# Designing a Minibinder Against a Helical, Arginine-Rich Surface

The target is a formylmethanofuran dehydrogenase subunit E domain-containing protein from Desulfuromonadales, and the sequence used may be one domain of it. Its family is named for an enzyme of one-carbon metabolism in methane-producing microbes.

Target sequence: MQVLPPAQLFDRIHQRHGHYCPMSTLGGRMGFAARRRLGEVPLRAVYLLRTCAVDGIAVATGCSEADGSLHVRDEGRHALLVGHRGGVRGLEVVLRRATLDLAWEYRHLDEALERDRPTLDAAVLQRRHSAKALFLDQLLQRLRTLPEEDLLDVREAEADIAWSKETHA

The site lies on target helices. Leu102, Leu109, Ala112, Ala131, Leu134, Phe135 and Leu139 give it a greasy character, while Arg115, Arg127 and Arg142 bring positive charge. Glu105, Ser130 and Gln138 add polar groups. A binder must therefore cover nonpolar surface and also answer charge.

The starting design was a 74-residue minibinder built largely of strands.

Starting sequence: NLDPDDDFDDFEVFAAGPSGLAVVELPNGKQRGLDRSDLEVERDETPDGDTLYTVTLTDAKSGRVVTATLIVPR

The predicted pose of the binder on its target:
Amino acid sequence: MQVLPPAQLFDRIHQRHGHYCPMSTLGGRMGFAARRRLGEVPLRAVYLLRTCAVDGIAVATGCSEADGSLHVRDEGRHALLVGHRGGVRGLEVVLRRATLDLAWEYRHLDEALERDRPTLDAAVLQRRHSAKALFLDQLLQRLRTLPEEDLLDVREAEADIAWSKETHA
Amino acid sequence: NLDPDDDFDDFEVFAAGPSGLAVVELPNGKQRGLDRSDLEVERDETPDGDTLYTVTLTDAKSGRVVTATLIVPR
């Protein structure tokens, strides 16, 4: 049995992020997976790549860069390290490759439109823009509703090094 | 989302992906996002290395099949 995030989570992420985005949505999925397992207690988090997912993680976990409970450490991995403040163990949450491939379908569409933009008349450009928005809507709905095990892998992590001294209670 | 009132007999594909998502445009100018069981999206590679999407809609009641294509340059 899989528990899906409430729709309100994604509304809050959209408000924080300023637009709809596959990576911020996936950040919400990763953070929700972590929160559900770790409980309603103060958390600390490290995300291993600076992407829009940071906003989703922040909303879902309650961690923030402003108060030091969220850090971004650019290691080129779509992975979240998260645990209880003051704890020595936590979770690693990693986006599966298939999840990234799905998210990249939108990026390819967006890049193709931007590449073609100088050659398109205004009417064609508007129709392509509308189609891009509809494609994104469907992609986001799938990312919000796919089973968690299809999107990401969760494992226990021994994370003394991963939890900076700034996040100790 | 196929509405029974939509004229899907003649459509143009505006976007598609290997995941089976597609956006089509109907003759009246309406665009529809499609991710349904009566929709097939096939992906092939052309000799030039471009991606060819073939989008097939099947009307479950009549059994009519309507197909359109989209080529996405590499």

In its modelled complex, binder Glu12 and Glu25 formed salt bridges with target Arg127, and binder Asp35 formed one with Arg142. Binder Leu21 and Val23 covered the patch around Phe135, and the side chain of binder Gln31 hydrogen-bonded to the target backbone at Arg127 and Ala131. Binder Ser19 hydrogen-bonded to Glu105 and Arg142.

The structures here are models, and each reported effect on binding is a computed judgment of the interface, not a laboratory result.

## Gly33→Ala

For the binder carrying Gly33→Ala, the association with the target was predicted to be strongly favored over the starting design, and the replacement was kept. Residue 33 sits on strand 3. Glycine had only grazed target Gln138, whereas alanine rested against Leu134. The added methyl group probably helped by giving that leucine a nonpolar partner. The gain came even though binder Ser19 lost its backbone hydrogen bond to Arg142 and binder Asp35 lost its salt bridge there.

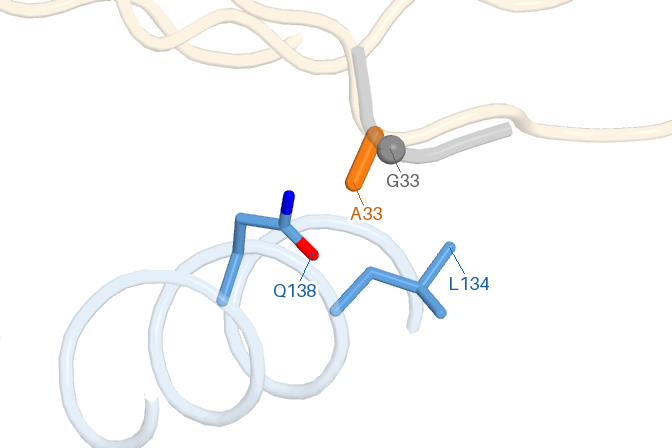
Gly33→Ala near target Leu134 and Gln138, with the old side chain in gray, the new one in orange and target residues in blue. Throughout, dashed lines are the polar contacts of just the one model drawn; the text counts only contacts that most of the models share.

## Phe8→Val, Phe14→Leu, Gly17→Phe, Leu39→Ile

Carrying these four replacements together, the complex was predicted to be far less stable than the current lead, so none was kept. Residues 8 and 39, both in loops, had no lasting target contact before or after. On strand 1, Phe14 had covered Arg127, Arg128 and Ala131; Leu14 kept only Ala131. Phe17 pressed on Glu105, Leu109 and Phe135, where glycine had made only light contact. Meanwhile binder Ala15 lost Leu109 and Phe135, and binder Pro18 lost Glu105. The bulk of Phe17 may have displaced these neighbors, but the set cannot be divided into individual effects.

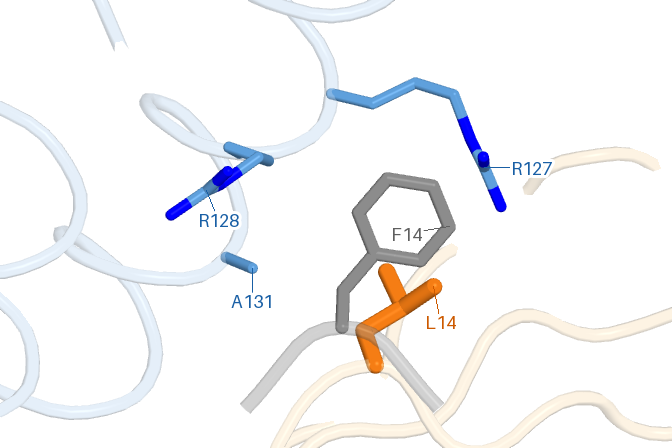
Phe14→Leu near target Arg127, Arg128 and Ala131.

## Asp35→Ser

Predicted binding by the Asp35→Ser variant trailed that of the current lead by a wide margin, and aspartate stayed. In the lead, this loop residue only brushed target Gln138; serine had no lasting contact. Binder Ser19 regained its backbone hydrogen bond to Arg142, yet that did not rescue the design. Losing a negative charge close to an arginine-rich surface is a possible cause, though the direct contacts were too slight to settle it.

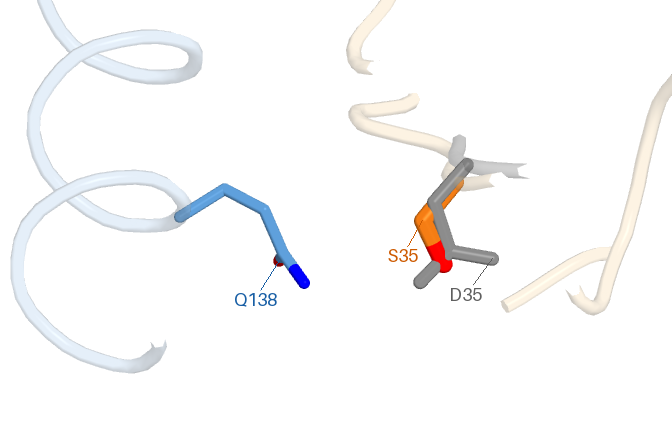
Asp35→Ser near target Gln138.

## Ala33→Gln

Ala33→Gln vs. the current lead: much weaker, by prediction. Alanine was retained. It had rested on target Leu134, but with glutamine the model gave no reliable placement of the complex, so no new contacts can be read. Glutamine is longer and polar, which probably suits a small space beside a leucine poorly.

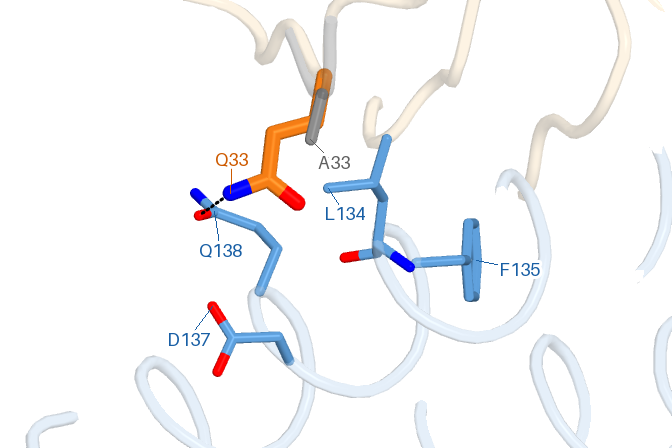
Ala33→Gln near target Leu134, Phe135, Asp137 and Gln138.

## Gln31→Tyr

For the binder carrying Gln31→Tyr, the association with the target was predicted to be strongly disfavored relative to the current lead, which stood unchanged. On strand 3, the Gln31 side chain had hydrogen-bonded to the backbone of Arg127 and Ala131 and to Ser130, while also lying against Ser130 and Ala131. The tyrosine variant could not be placed dependably. A likely reason is that tyrosine lacks glutamine's amide group and brings a bulky ring instead.

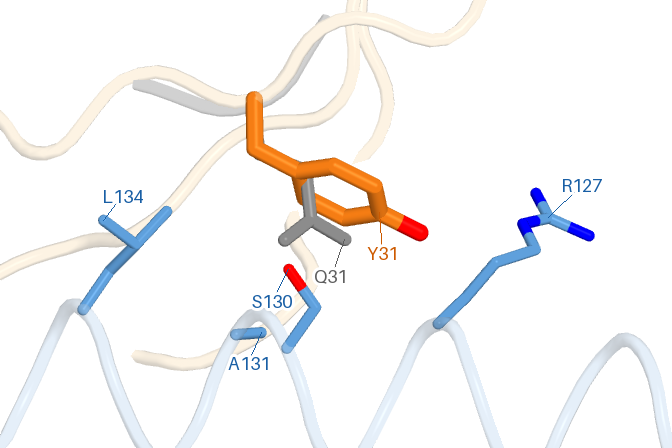
Gln31→Tyr near target Arg127, Ser130, Ala131 and Leu134, with the variant laid onto the earlier design's pose.

## Glu12→Ser, Ser19→Asp, Val23→Ile, Arg74→Gln

Carrying this set, the complex was predicted to be far less stable than the current lead, and all four replacements were dropped. Glu12 had paired with target Arg127, Ser19 had hydrogen-bonded to Glu105 and Arg142, and Val23 had covered Ala131, Leu134 and Phe135. Arg74 had no lasting contact. The model of the variant was too uncertain to show what replaced them. Serine cannot supply the charge that glutamate offered Arg127, which may have contributed, but the four effects remain tangled.

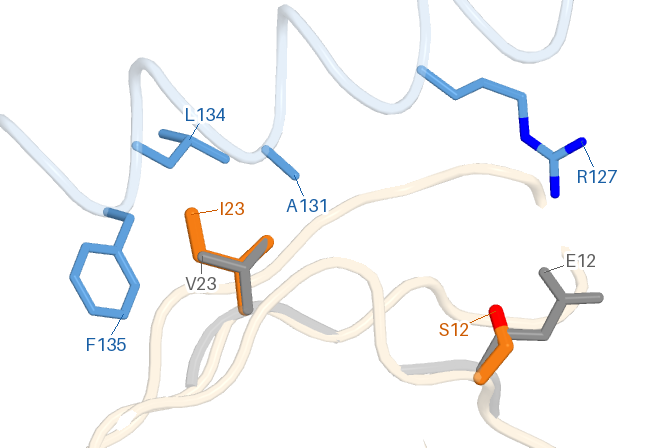
Val23→Ile and Glu12→Ser near target Arg127, Ala131, Leu134 and Phe135, with the variant laid onto the earlier design's pose.

## Gln31→Asp, Val72→Ala, Pro73→Glu, Arg74→Trp

Predicted binding by the variant with these four replacements trailed that of the current lead by a wide margin, and the lead was left as it was. Gln31 again stood to lose its hydrogen bonds to Arg127, Ala131 and Ser130. At the far end of the chain, Val72 had lightly touched Ala112, the Pro73 backbone had hydrogen-bonded to Arg115, and Arg74 had made no steady contact. No trustworthy new arrangement emerged. Aspartate is shorter than glutamine and has no amide, a plausible handicap, but the blame cannot be apportioned.

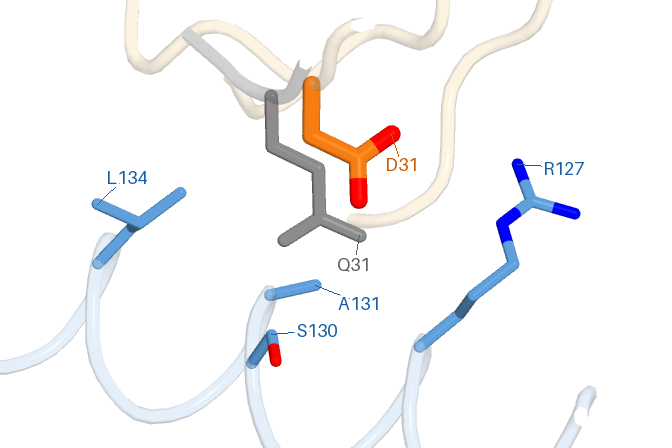
Gln31→Asp near target Arg127, Ser130, Ala131 and Leu134.

## Ala60→Pro

Ala60→Pro vs. the current lead: stronger, by prediction. Proline was carried forward. Residue 60 lies in a loop and had no steady target contact with either side chain, so the contacts do not explain the gain. Proline restricts backbone freedom, and a steadier loop is one possibility.

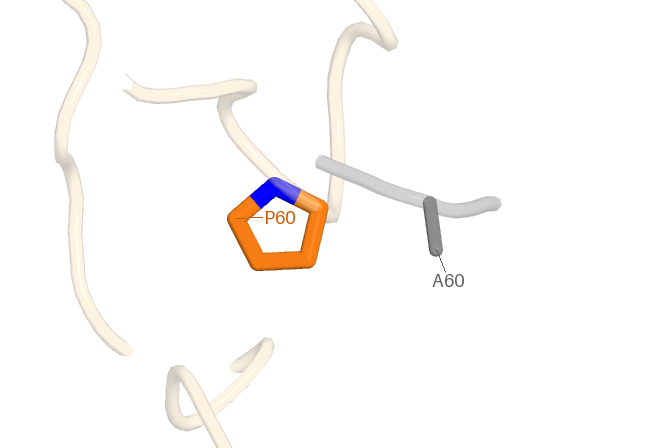
Ala60→Pro, with the old binder laid onto the new pose and no target residue close enough to be drawn.

## Gln31→Lys

For the binder carrying Gln31→Lys, the association with the target was predicted to be strongly disfavored relative to the current lead, so glutamine remained. Its hydrogen bonds to the Arg127 and Ala131 backbone and to Ser130 had no dependable successor in the lysine model. Lysine also lacks the amide, and its positive charge would probably be unwelcome near Arg127.

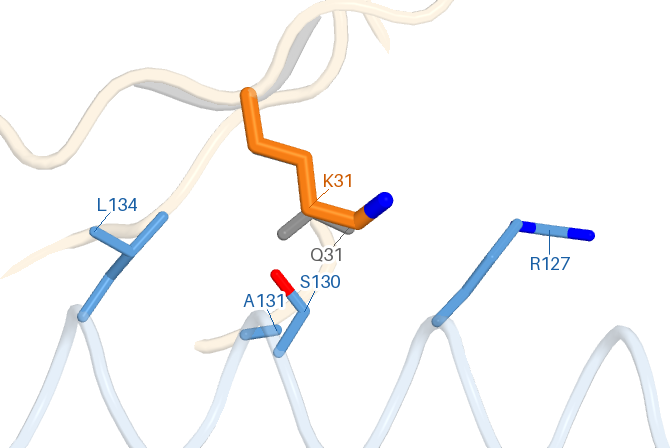
Gln31→Lys near target Arg127, Ser130, Ala131 and Leu134.

## Val23→Tyr

Carrying Val23→Tyr, the complex was predicted to be far less stable than the current lead, and valine was kept. From strand 2, Val23 had fitted against target Ala131, Leu134 and Phe135. The variant's placement was unreliable. Tyrosine is much larger and carries a polar hydroxyl, so it was probably a poor substitute for a compact aliphatic side chain here.

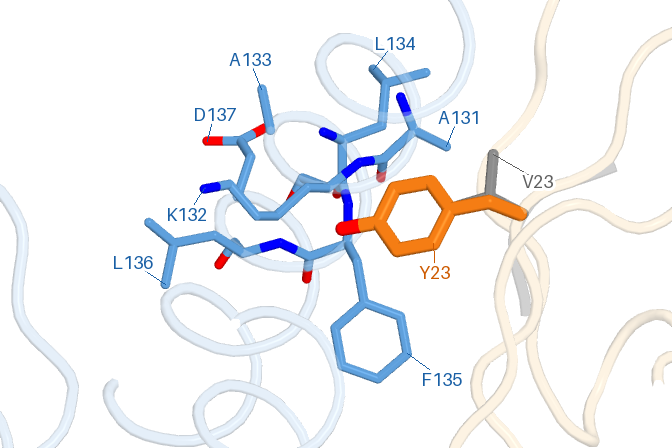
Val23→Tyr near target residues 131 to 137, with the variant laid onto the earlier design's pose.

## Asp35→Leu

Predicted binding by the Asp35→Leu variant trailed that of the current lead by a wide margin, and the replacement was rejected. Asp35 had lightly touched target Gln138 and Arg142, and no dependable pose showed what leucine did instead. Like serine before it, leucine removes the negative charge near Arg142, which may be the shared weakness.

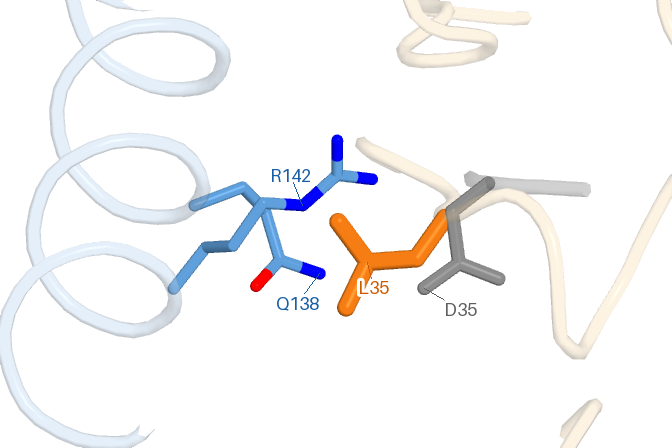
Asp35→Leu near target Gln138 and Arg142.

## Gln31→Leu

Gln31→Leu vs. the current lead: much weaker, by prediction. Glutamine stayed in place. Leucine is nonpolar and cannot replace the side-chain hydrogen bonds to the Arg127 and Ala131 backbone or to Ser130, which probably cost more than any added greasy contact could return. The modelled pose was too doubtful to check this directly.

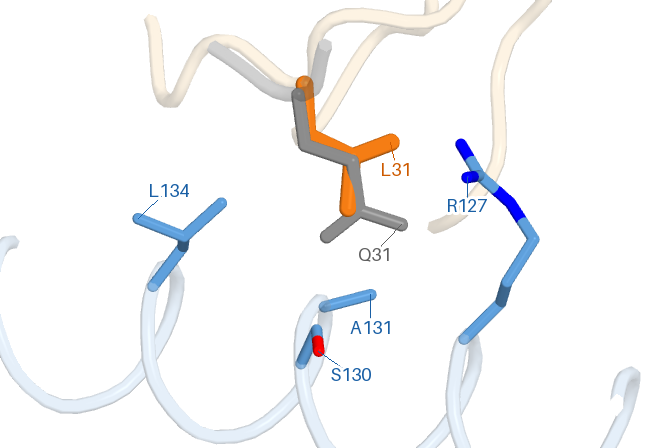
Gln31→Leu near target Arg127, Ser130, Ala131 and Leu134.

## Glu12→Pro

For the binder carrying Glu12→Pro, the association with the target was predicted to be strongly disfavored relative to the current lead, and glutamate was retained. Its salt bridge with target Arg127 disappeared, and proline made no lasting contact in its place. As the only replacement, this one ties the loss to position 12. The missing negative charge is the likeliest reason.

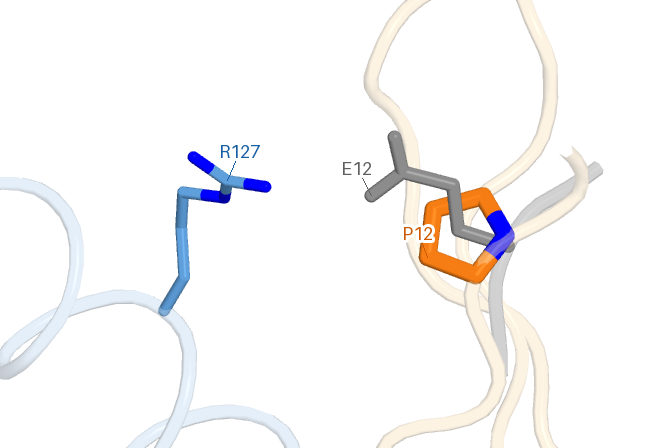
Glu12→Pro near target Arg127.

## Ala33→Thr

Carrying Ala33→Thr, the complex was predicted to be far less stable than the current lead, which kept its alanine. Contact moved from target Leu134 to Gln138. Threonine is larger than alanine and partly polar, so even this modest change probably disturbed the fit beside the leucine.

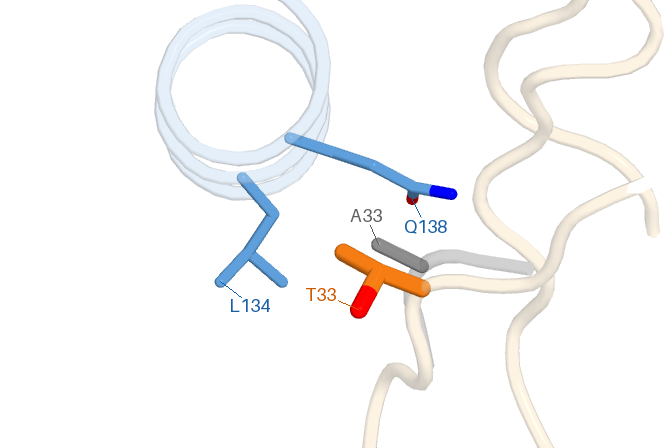
Ala33→Thr near target Leu134 and Gln138.

## Glu12→Tyr, Leu21→Ile, Gln31→Val, Ala33→Val

Predicted binding by the variant with these four replacements trailed that of the current lead by a wide margin, and none was adopted. The lead's Glu12 salt bridge with Arg127, Leu21 contacts with Phe135, Gln138 and Leu139, Gln31 hydrogen bonds and Ala33 contact with Leu134 were all put at stake. No credible pose showed their replacements. Neither tyrosine nor valine restores the charge or amide lost at positions 12 and 31, a probable but not isolated cause.

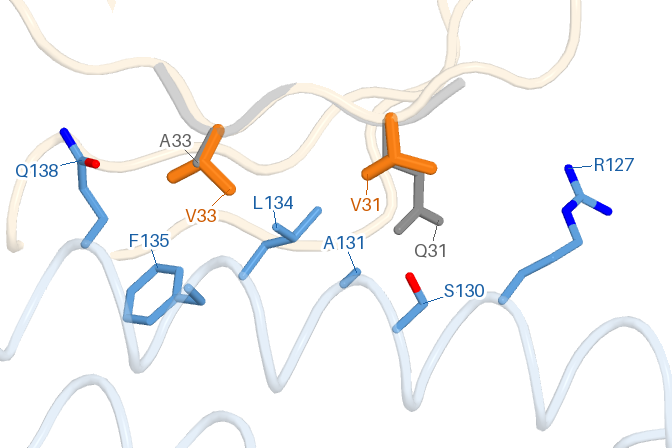
Gln31→Val and Ala33→Val near target Arg127, Ser130, Ala131, Leu134, Phe135 and Gln138, with the variant laid onto the earlier design's pose.

## Asn1→Ser, Phe14→Leu, Arg36→Gln, Arg43→Glu

This four-part replacement vs. the current lead: stronger, by prediction. All four changes were carried forward. Leu14 kept the contact with target Ala131 but gave up those Phe14 had made with Arg127 and Arg128. Residues 1, 36 and 43 had no steady target contact before or after. Removing two binder arginines may ease repulsion from an arginine-rich target, but the contacts do not show which change mattered.

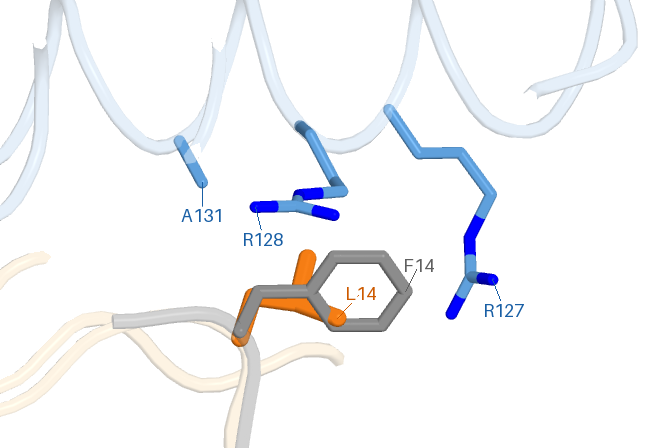
Phe14→Leu near target Arg127, Arg128 and Ala131.

## The final design

This last design was the best overall, and its predicted binding was far stronger than that of the starting design. It combines Gly33→Ala, Ala60→Pro, Asn1→Ser, Phe14→Leu, Arg36→Gln and Arg43→Glu.

Final sequence: SLDPDDDFDDFEVLAAGPSGLAVVELPNGKQRALDQSDLEVEEDETPDGDTLYTVTLTDPKSGRVVTATLIVPR

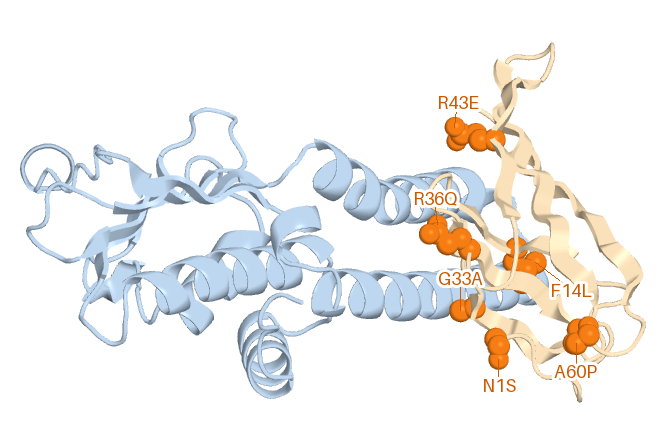
The whole final complex, with the target in pale blue, the binder in pale orange and the side chains that differ from the start as orange spheres.

## What this target wants from a binder

The predictions favor a negative charge facing target Arg127. Glu12 supplies it, and its loss was harmful in the one variant that isolated it; Glu25 also pairs with Arg127 but was never varied. They likewise favor aspartate at position 35, which hydrogen-bonds to Gln138 in the final model, over serine or leucine.

Position 31 calls for glutamine, whose side chain reaches the target backbone at Arg127 and Ala131 as well as Ser130. Tyrosine, lysine and leucine each fared far worse alone, as did aspartate and valine within larger sets.

Against Leu134, position 33 favors the small, nonpolar alanine. Glycine offers too little, while glutamine and threonine appear too large or too polar; valine was tried only in company. Val23 suits the patch formed by Ala131, Leu134 and Phe135 better than tyrosine does, with isoleucine untested alone. Leu21 covers neighboring Phe135 and Leu139, and its exchange for isoleucine was never isolated.

Some questions stay open. Leu14 appeared in both a much weaker set and a stronger one, so its own effect is unknown, as is that of Phe17. Pro60 was favored without touching the target, a reminder that useful changes can lie outside the interface. Overall, the predictions favor keeping the charged and hydrogen-bonding anchors, filling the greasy patch with compact side chains, and avoiding bulk or misplaced polarity there.